# Side-chain swaps in a minibinder against a MoaD/ThiS family protein

The target is a MoaD/ThiS family protein.

Target sequence: MENDRVTTMVEIADQSGHSTLQLTKEETLERVSDSPGAWVFANNQMVQPQQLQNADWGTVGTVRIVPGLVGGA

Starting binder: SNHVDLAALSPAERQAYAKEASERVLRLIDEILDRYAASGRGKRGYEEALRPIPEAAMVLLEALQNGMSFEEMDRRLEEILRRYRAQ

All structures here are computed, and every change in binding is a prediction rather than a measurement.

Trial 1. The binder with L26→Y and P54→Y is predicted to bind worse than the starting design, which remains the incumbent. In that design, L26 on helix 1 rests against target F41 and N44, and P54 on helix 2 meets target L69. The variant cannot be placed reliably on the target. The rings may be too bulky, but neither can be blamed separately.

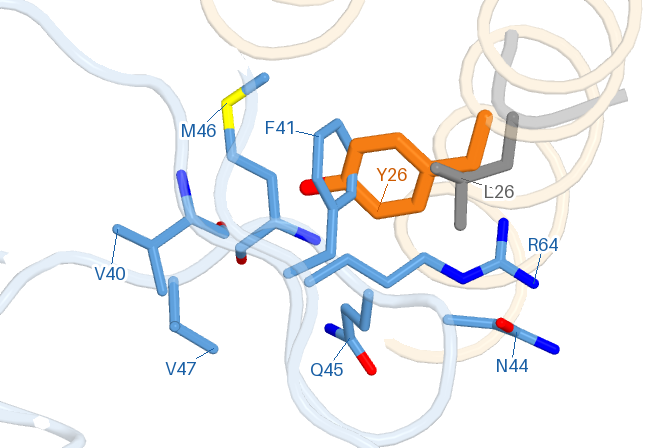
L26→Y, overlaid on the earlier pose near target F41, N44 and M46, with the old side chain gray, the new one orange and target residues blue. The close-ups each come from a single predicted structure, whose polar contacts are dashed; the description keeps to bonds found in a majority of the models.

Trial 2. Together, L26→F, D30→E and L50→H are computed to be unfavorable and are dropped. Besides replacing L26, they lengthen the helix 1 acid that forms a salt bridge with target R64 and alter L50, which has no consistent partner. No dependable binding arrangement emerges, so the cause stays open.

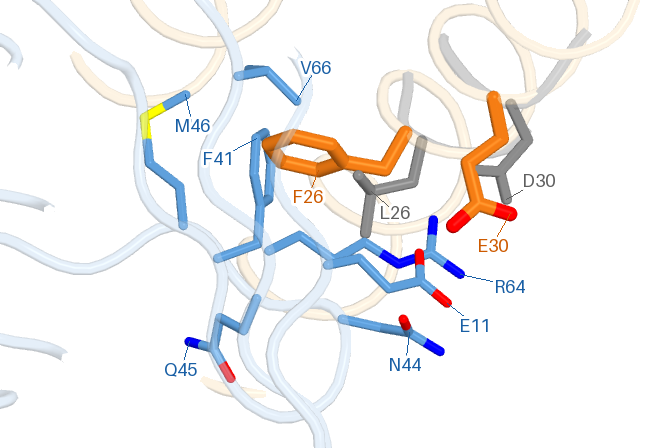
L26→F and D30→E, overlaid on the earlier pose near target F41, N44 and R64.

Trial 3. K19→R, S22→T and E23→D, all on helix 1, give a predicted loss and are not kept. In the incumbent, K19 grazes target N44 and Q45, E23 lies against target N44, and S22 touches target Q45 while hydrogen-bonding to the backbone of target M46. Although each swap is conservative, the variant's placement becomes uncertain.

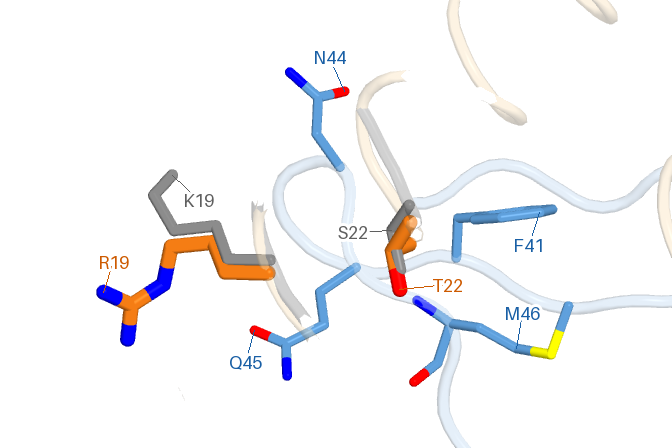
S22→T and K19→R, overlaid on the earlier pose near target N44, Q45 and M46.

Trial 4. P54→S is predicted to bind far better and becomes the incumbent. Serine keeps the contact with target L69 and adds a hydrogen bond to its backbone, which proline cannot donate. Binder Y46 now reaches target P67, and binder L50 reaches target P67 and L69. The new bond, perhaps helped by removing a proline from helix 2, seems to seat that helix against the target loop.

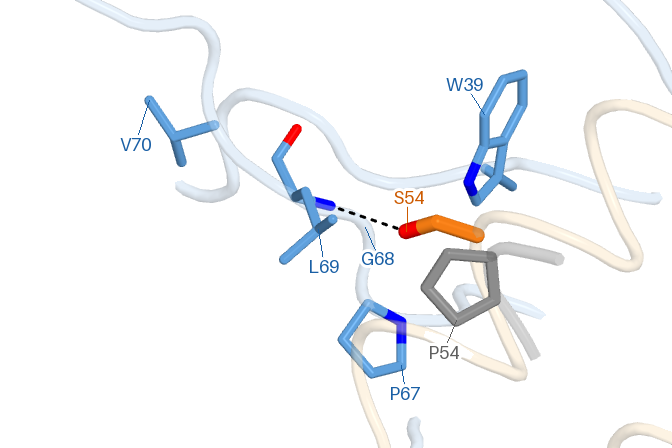
P54→S beside target P67, G68 and L69.

Trial 5. E23→S is expected to hurt, and E23 stays. Both side chains only brush target N44. Elsewhere, binder Y36 gains contact with target G17, while binder Q15 loses a hydrogen bond to target Q45. The local contacts do not explain the loss.

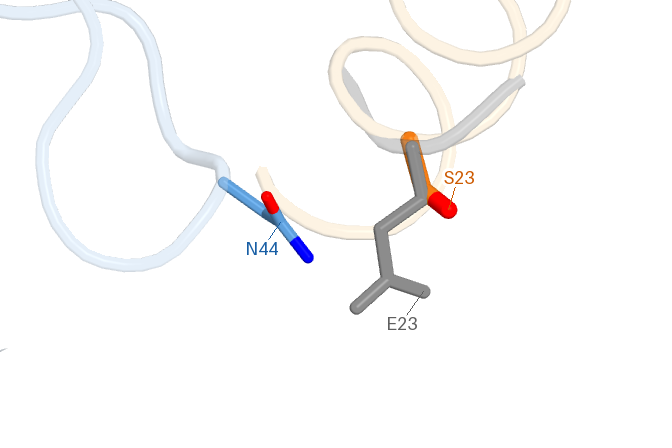
E23→S beside target N44.

Trial 6. The pair L33→W and L64→A is computed to be unfavorable and is set aside. On helix 1, tryptophan extends leucine's contact with target A13 to G17 and H18. On helix 2, alanine gives up a light touch on target M46. The bond from binder Q15 to target Q45 also disappears. The wider reach at position 33 does not yield a net benefit, though either swap could be responsible.

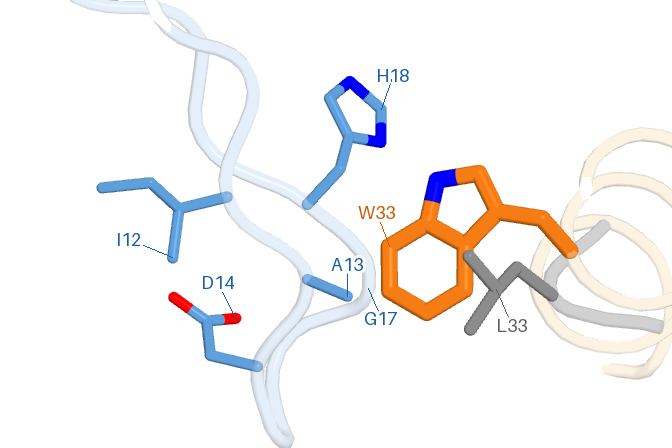
L33→W beside target A13, G17 and H18.

Trial 7. With L9→M and A57→G, the design is predicted to bind better, and both swaps are carried forward. Position 9, in a loop, has no lasting contact with the target in either form. On helix 2, A57 rests on target W39, whereas glycine only skims target W39 and M46. Removing the methyl group might ease the fit around W39, but the contacts do not establish this, and neither swap is tested alone.

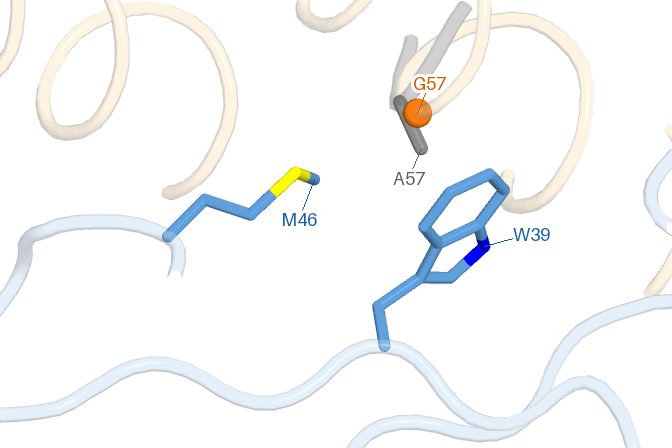
A57→G beside target W39 and M46.

Trial 8. A large predicted loss follows S22→V, R51→E and M58→Y, so the incumbent stands. Valine meets target F41 and N44, but loses serine's contact with target Q45 and, lacking a hydroxyl, its bond to the M46 backbone. On helix 2, E51 drops arginine's faint contact with target L69, and Y58 trades methionine's firm contact with target W39 for glancing ones there and along L69 to G71. Binder Q15 and K19 lose hydrogen bonds to target Q45 and the N43 backbone, and binder L50 leaves target L69. The damage is too widespread to assign to one swap.

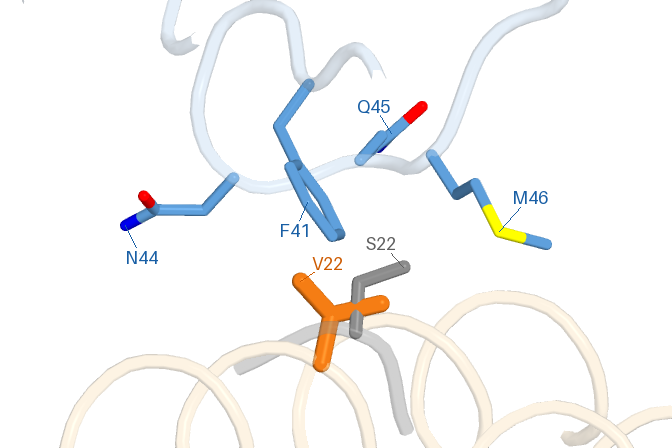
S22→V beside target F41, N44, Q45 and M46.

Trial 9. S22→K alone is predicted to bind far worse and is discarded. Serine fits against target F41 and Q45 while bonding to the M46 backbone; with lysine, no reliable arrangement is found. The site probably needs a small hydrogen-bonding side chain, a reading consistent with the earlier variants carrying branched threonine or valine.

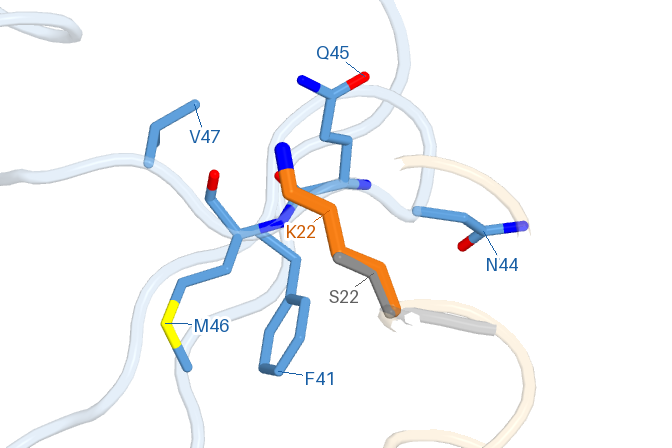
S22→K, overlaid on the earlier pose near target F41, Q45 and M46.

Trial 10. Y46→W on helix 2 is expected to help and joins the incumbent. Both rings lie against target D14, Q15 and P67. Tryptophan may cover this patch more fully, but the unchanged partners offer no firm explanation.

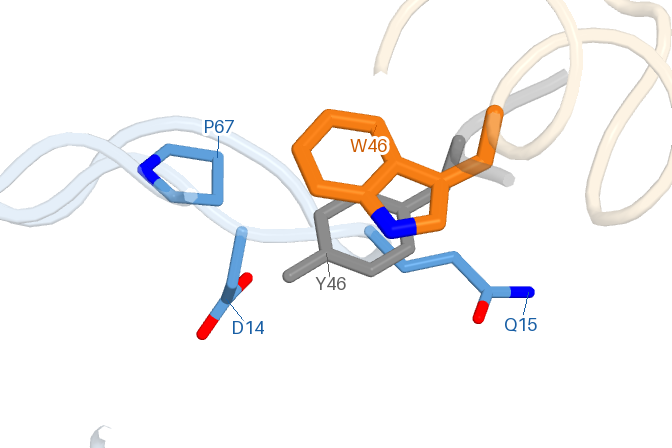
Y46→W beside target D14, Q15 and P67.

Trial 11. Combining L26→F with I53→F is computed to be strongly unfavorable, and neither is retained. The binder shifts, with F26 meeting target R64 and V66 instead of F41 and N44. On helix 2, F53 settles on target P67, replacing light contacts with target W39, V66 and P67. Binder D30 and L33 reach target H18, but binder Q15 and K19 lose their hydrogen bonds and S22 leaves target F41. The added bulk plausibly displaces helix 1.

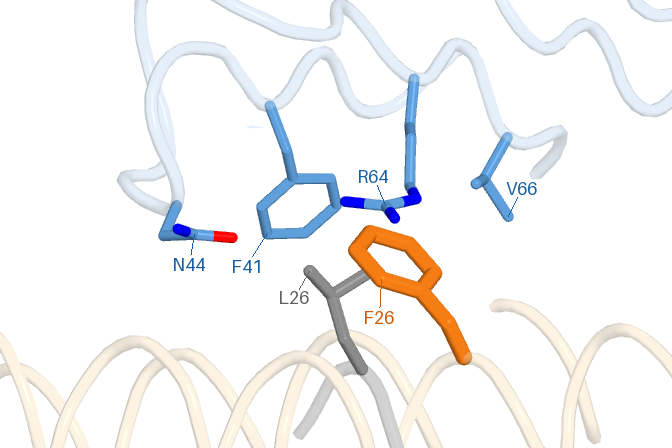
L26→F among target F41, N44, R64 and V66.

Trial 12. L26→I gives a predicted loss, so leucine stays. Isoleucine keeps the same partners, target F41 and N44, and the contacts alone do not explain the result. Since the two residues are equal in size, the site may be sensitive to shape, which also fits the variants with aromatic rings here.

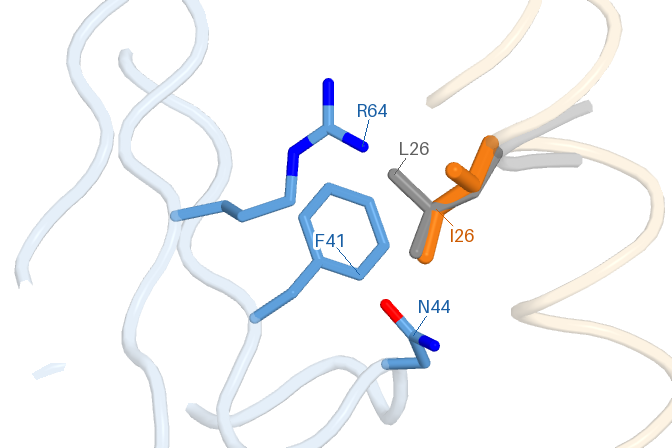
L26→I beside target F41 and N44.

Trial 13. V25→A, I29→M and L64→I together bring a predicted gain and form the new incumbent. On helix 1, position 25 has no regular target partner before or after, while M29 extends isoleucine's contact with target V66 to W39 and F41. I64 touches target M46 more lightly than leucine does. A flexible methionine suits this hydrophobic face of the target's strands and is a plausible contributor, although it is not isolated.

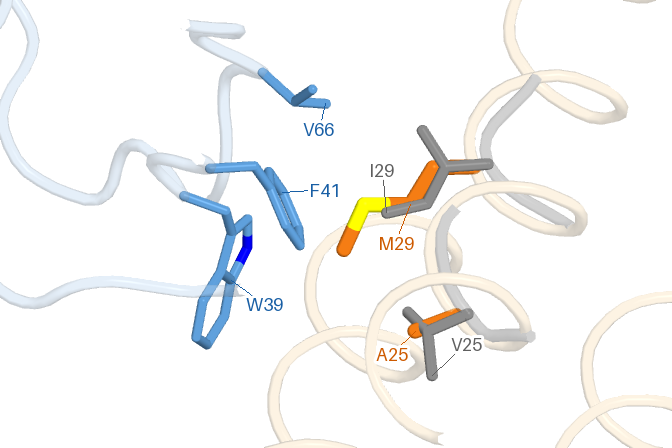
I29→M and V25→A, shown with target W39, F41 and V66.

Trial 14. The reversal W46→Y leaves predicted binding about the same, and W46 is retained. Tyrosine meets the same target D14, Q15 and P67, and binder K43 gains contact with target Q15. Tryptophan's earlier advantage does not recur in this background, so either ring appears adequate.

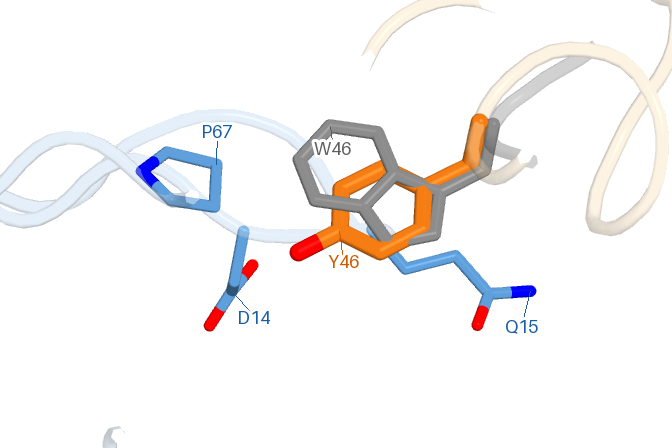
W46→Y beside target D14, Q15 and P67.

Trial 15. Restoring leucine with I64→L is computed to be roughly neutral, and the incumbent keeps I64. Contact with target M46 becomes firmer without an evident benefit. This suggests that the gain in trial 13 comes from I29→M, V25→A or both.

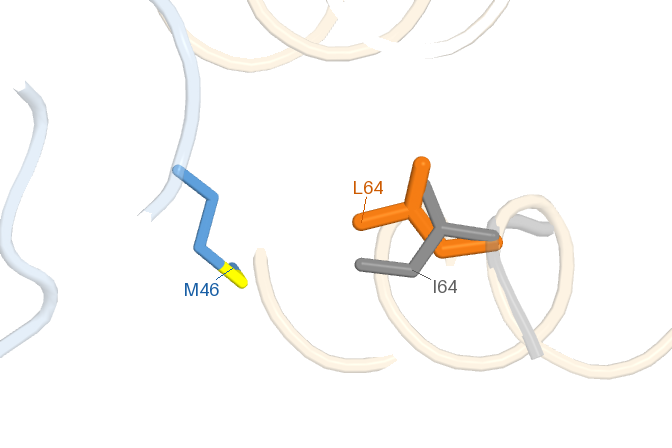
I64→L beside target M46.

Trial 16. L33→K is expected to hurt and is not adopted. Lysine still meets target A13, but brings a positive charge close to target R64, the partner of binder D30. Repulsion probably outweighs the contacts gained by binder K19 with target Q45 and by binder W46 with target A13.

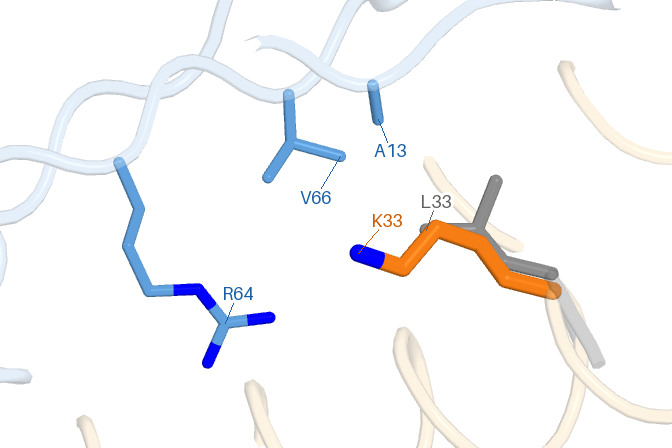
L33→K near target A13, R64 and V66.

Trial 17. The variant with W46→Y and S54→P is predicted to bind far worse and is dropped. Proline still touches target L69 but loses the backbone hydrogen bond. Binder Y46 and L50 part from target P67, binder M58 leaves target W39, and binder Q15 loses its bond to target Q45, while binder I53 presses closer to target V66. Because W46→Y alone is neutral in trial 14, proline is the likely cause, mirroring trial 4.

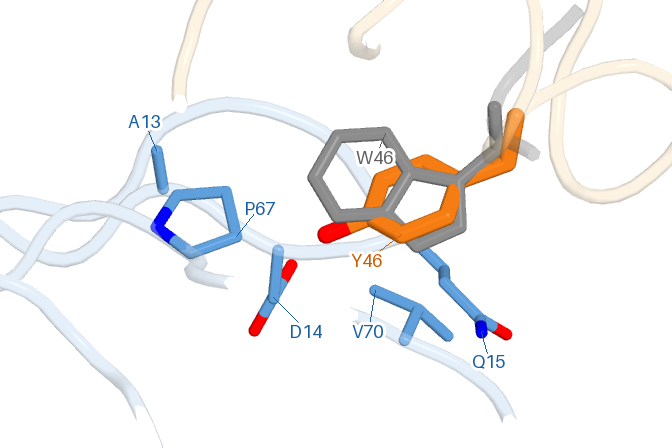
W46→Y near target D14, Q15 and P67.

Trial 18. Q15→M, D30→E and I53→G produce a large predicted loss, leaving the incumbent in place. On helix 1, methionine cannot keep the hydrogen bond to target Q45. E30 preserves the salt bridge with target R64, but its longer side chain approaches the like-charged target E11. G53 only grazes target W39, giving up light contacts with target V66 and P67. Any of these could contribute, and a new hydrogen bond from binder D34 to target H18 does not compensate.

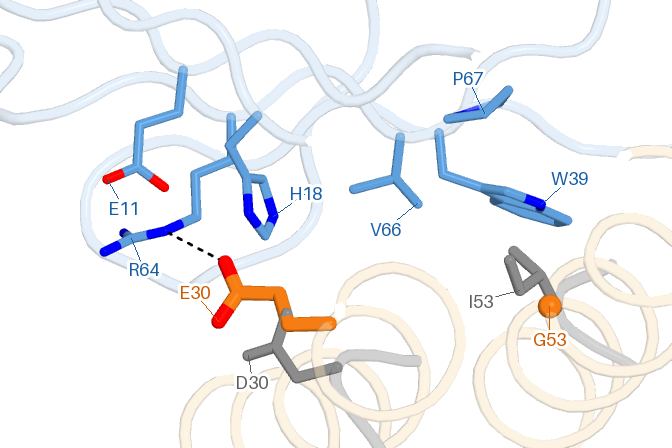
D30→E and I53→G near target E11, W39, R64 and V66.

Trial 19. S54→V is computed to be unfavorable, so serine remains. Valine contacts target G68 and L69 but makes no hydrogen bond to the L69 backbone. Binder L50 leaves target L69 and binder Q15 loses its bond to target Q45, though binder K19 gains contact there. With valine and proline both falling short, serine's hydroxyl seems to matter beyond simply removing proline from the helix.

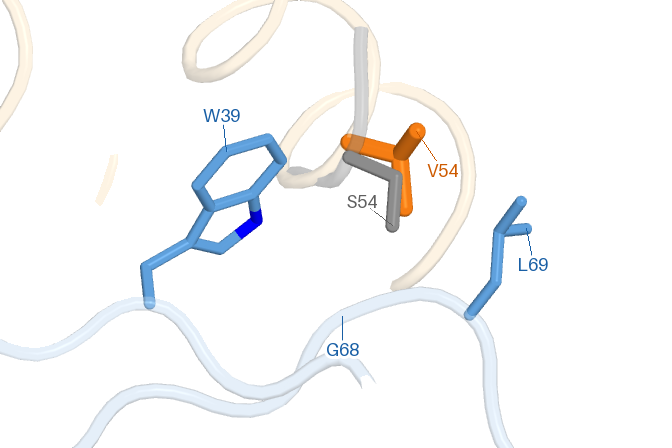
S54→V beside target W39, G68 and L69.

The best design overall is the incumbent from trial 13, carrying L9→M, V25→A, I29→M, Y46→W, P54→S, A57→G and L64→I. It is predicted to bind far better than the start, with a confidently modelled interface.

Final binder: SNHVDLAAMSPAERQAYAKEASERALRLMDEILDRYAASGRGKRGWEEALRPISEAGMVLLEAIQNGMSFEEMDRRLEEILRRYRAQ

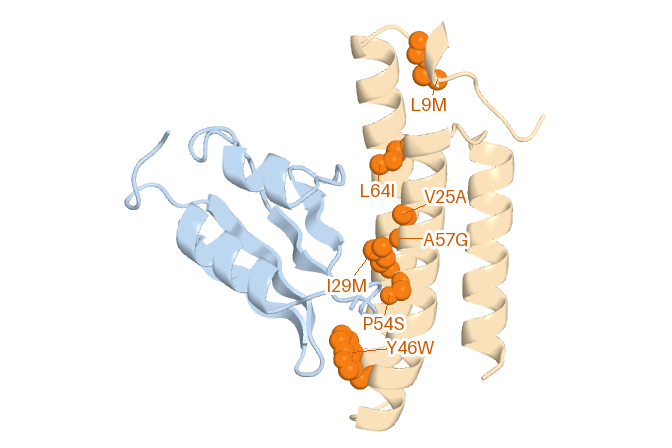
The whole final complex, with the target pale blue, the binder pale orange and side chains that differ from the start as orange spheres.

For this target, the predictions favor a hydrophobic center flanked by precisely placed polar groups. The clearest preferences are for serine at binder positions 22 and 54, bonding to the backbones of target M46 and L69. Between them, binder L26, M29, M58, L60 and L61 cover target W39, F41, M46 and V66, with leucine preferred to isoleucine at 26. Tryptophan or tyrosine at binder position 46 suits target D14, Q15 and P67, while binder L50 covers target P67 and L69. Position 64 accepts leucine or isoleucine.

Along helix 1, the favored design pairs D30 with target R64 and rests L33 on target A13. Binder Q15 hydrogen-bonds to target Q45, and binder K19 and Y36 to the backbones of target N43 and Q15.

The predictions argue against proline or valine at binder position 54, lysine at 22 or 33, and serine at 23. Aromatic rings at 26, branched residues at 22 and glutamate at 30 also appear unfavorable, though that evidence comes only from combined swaps.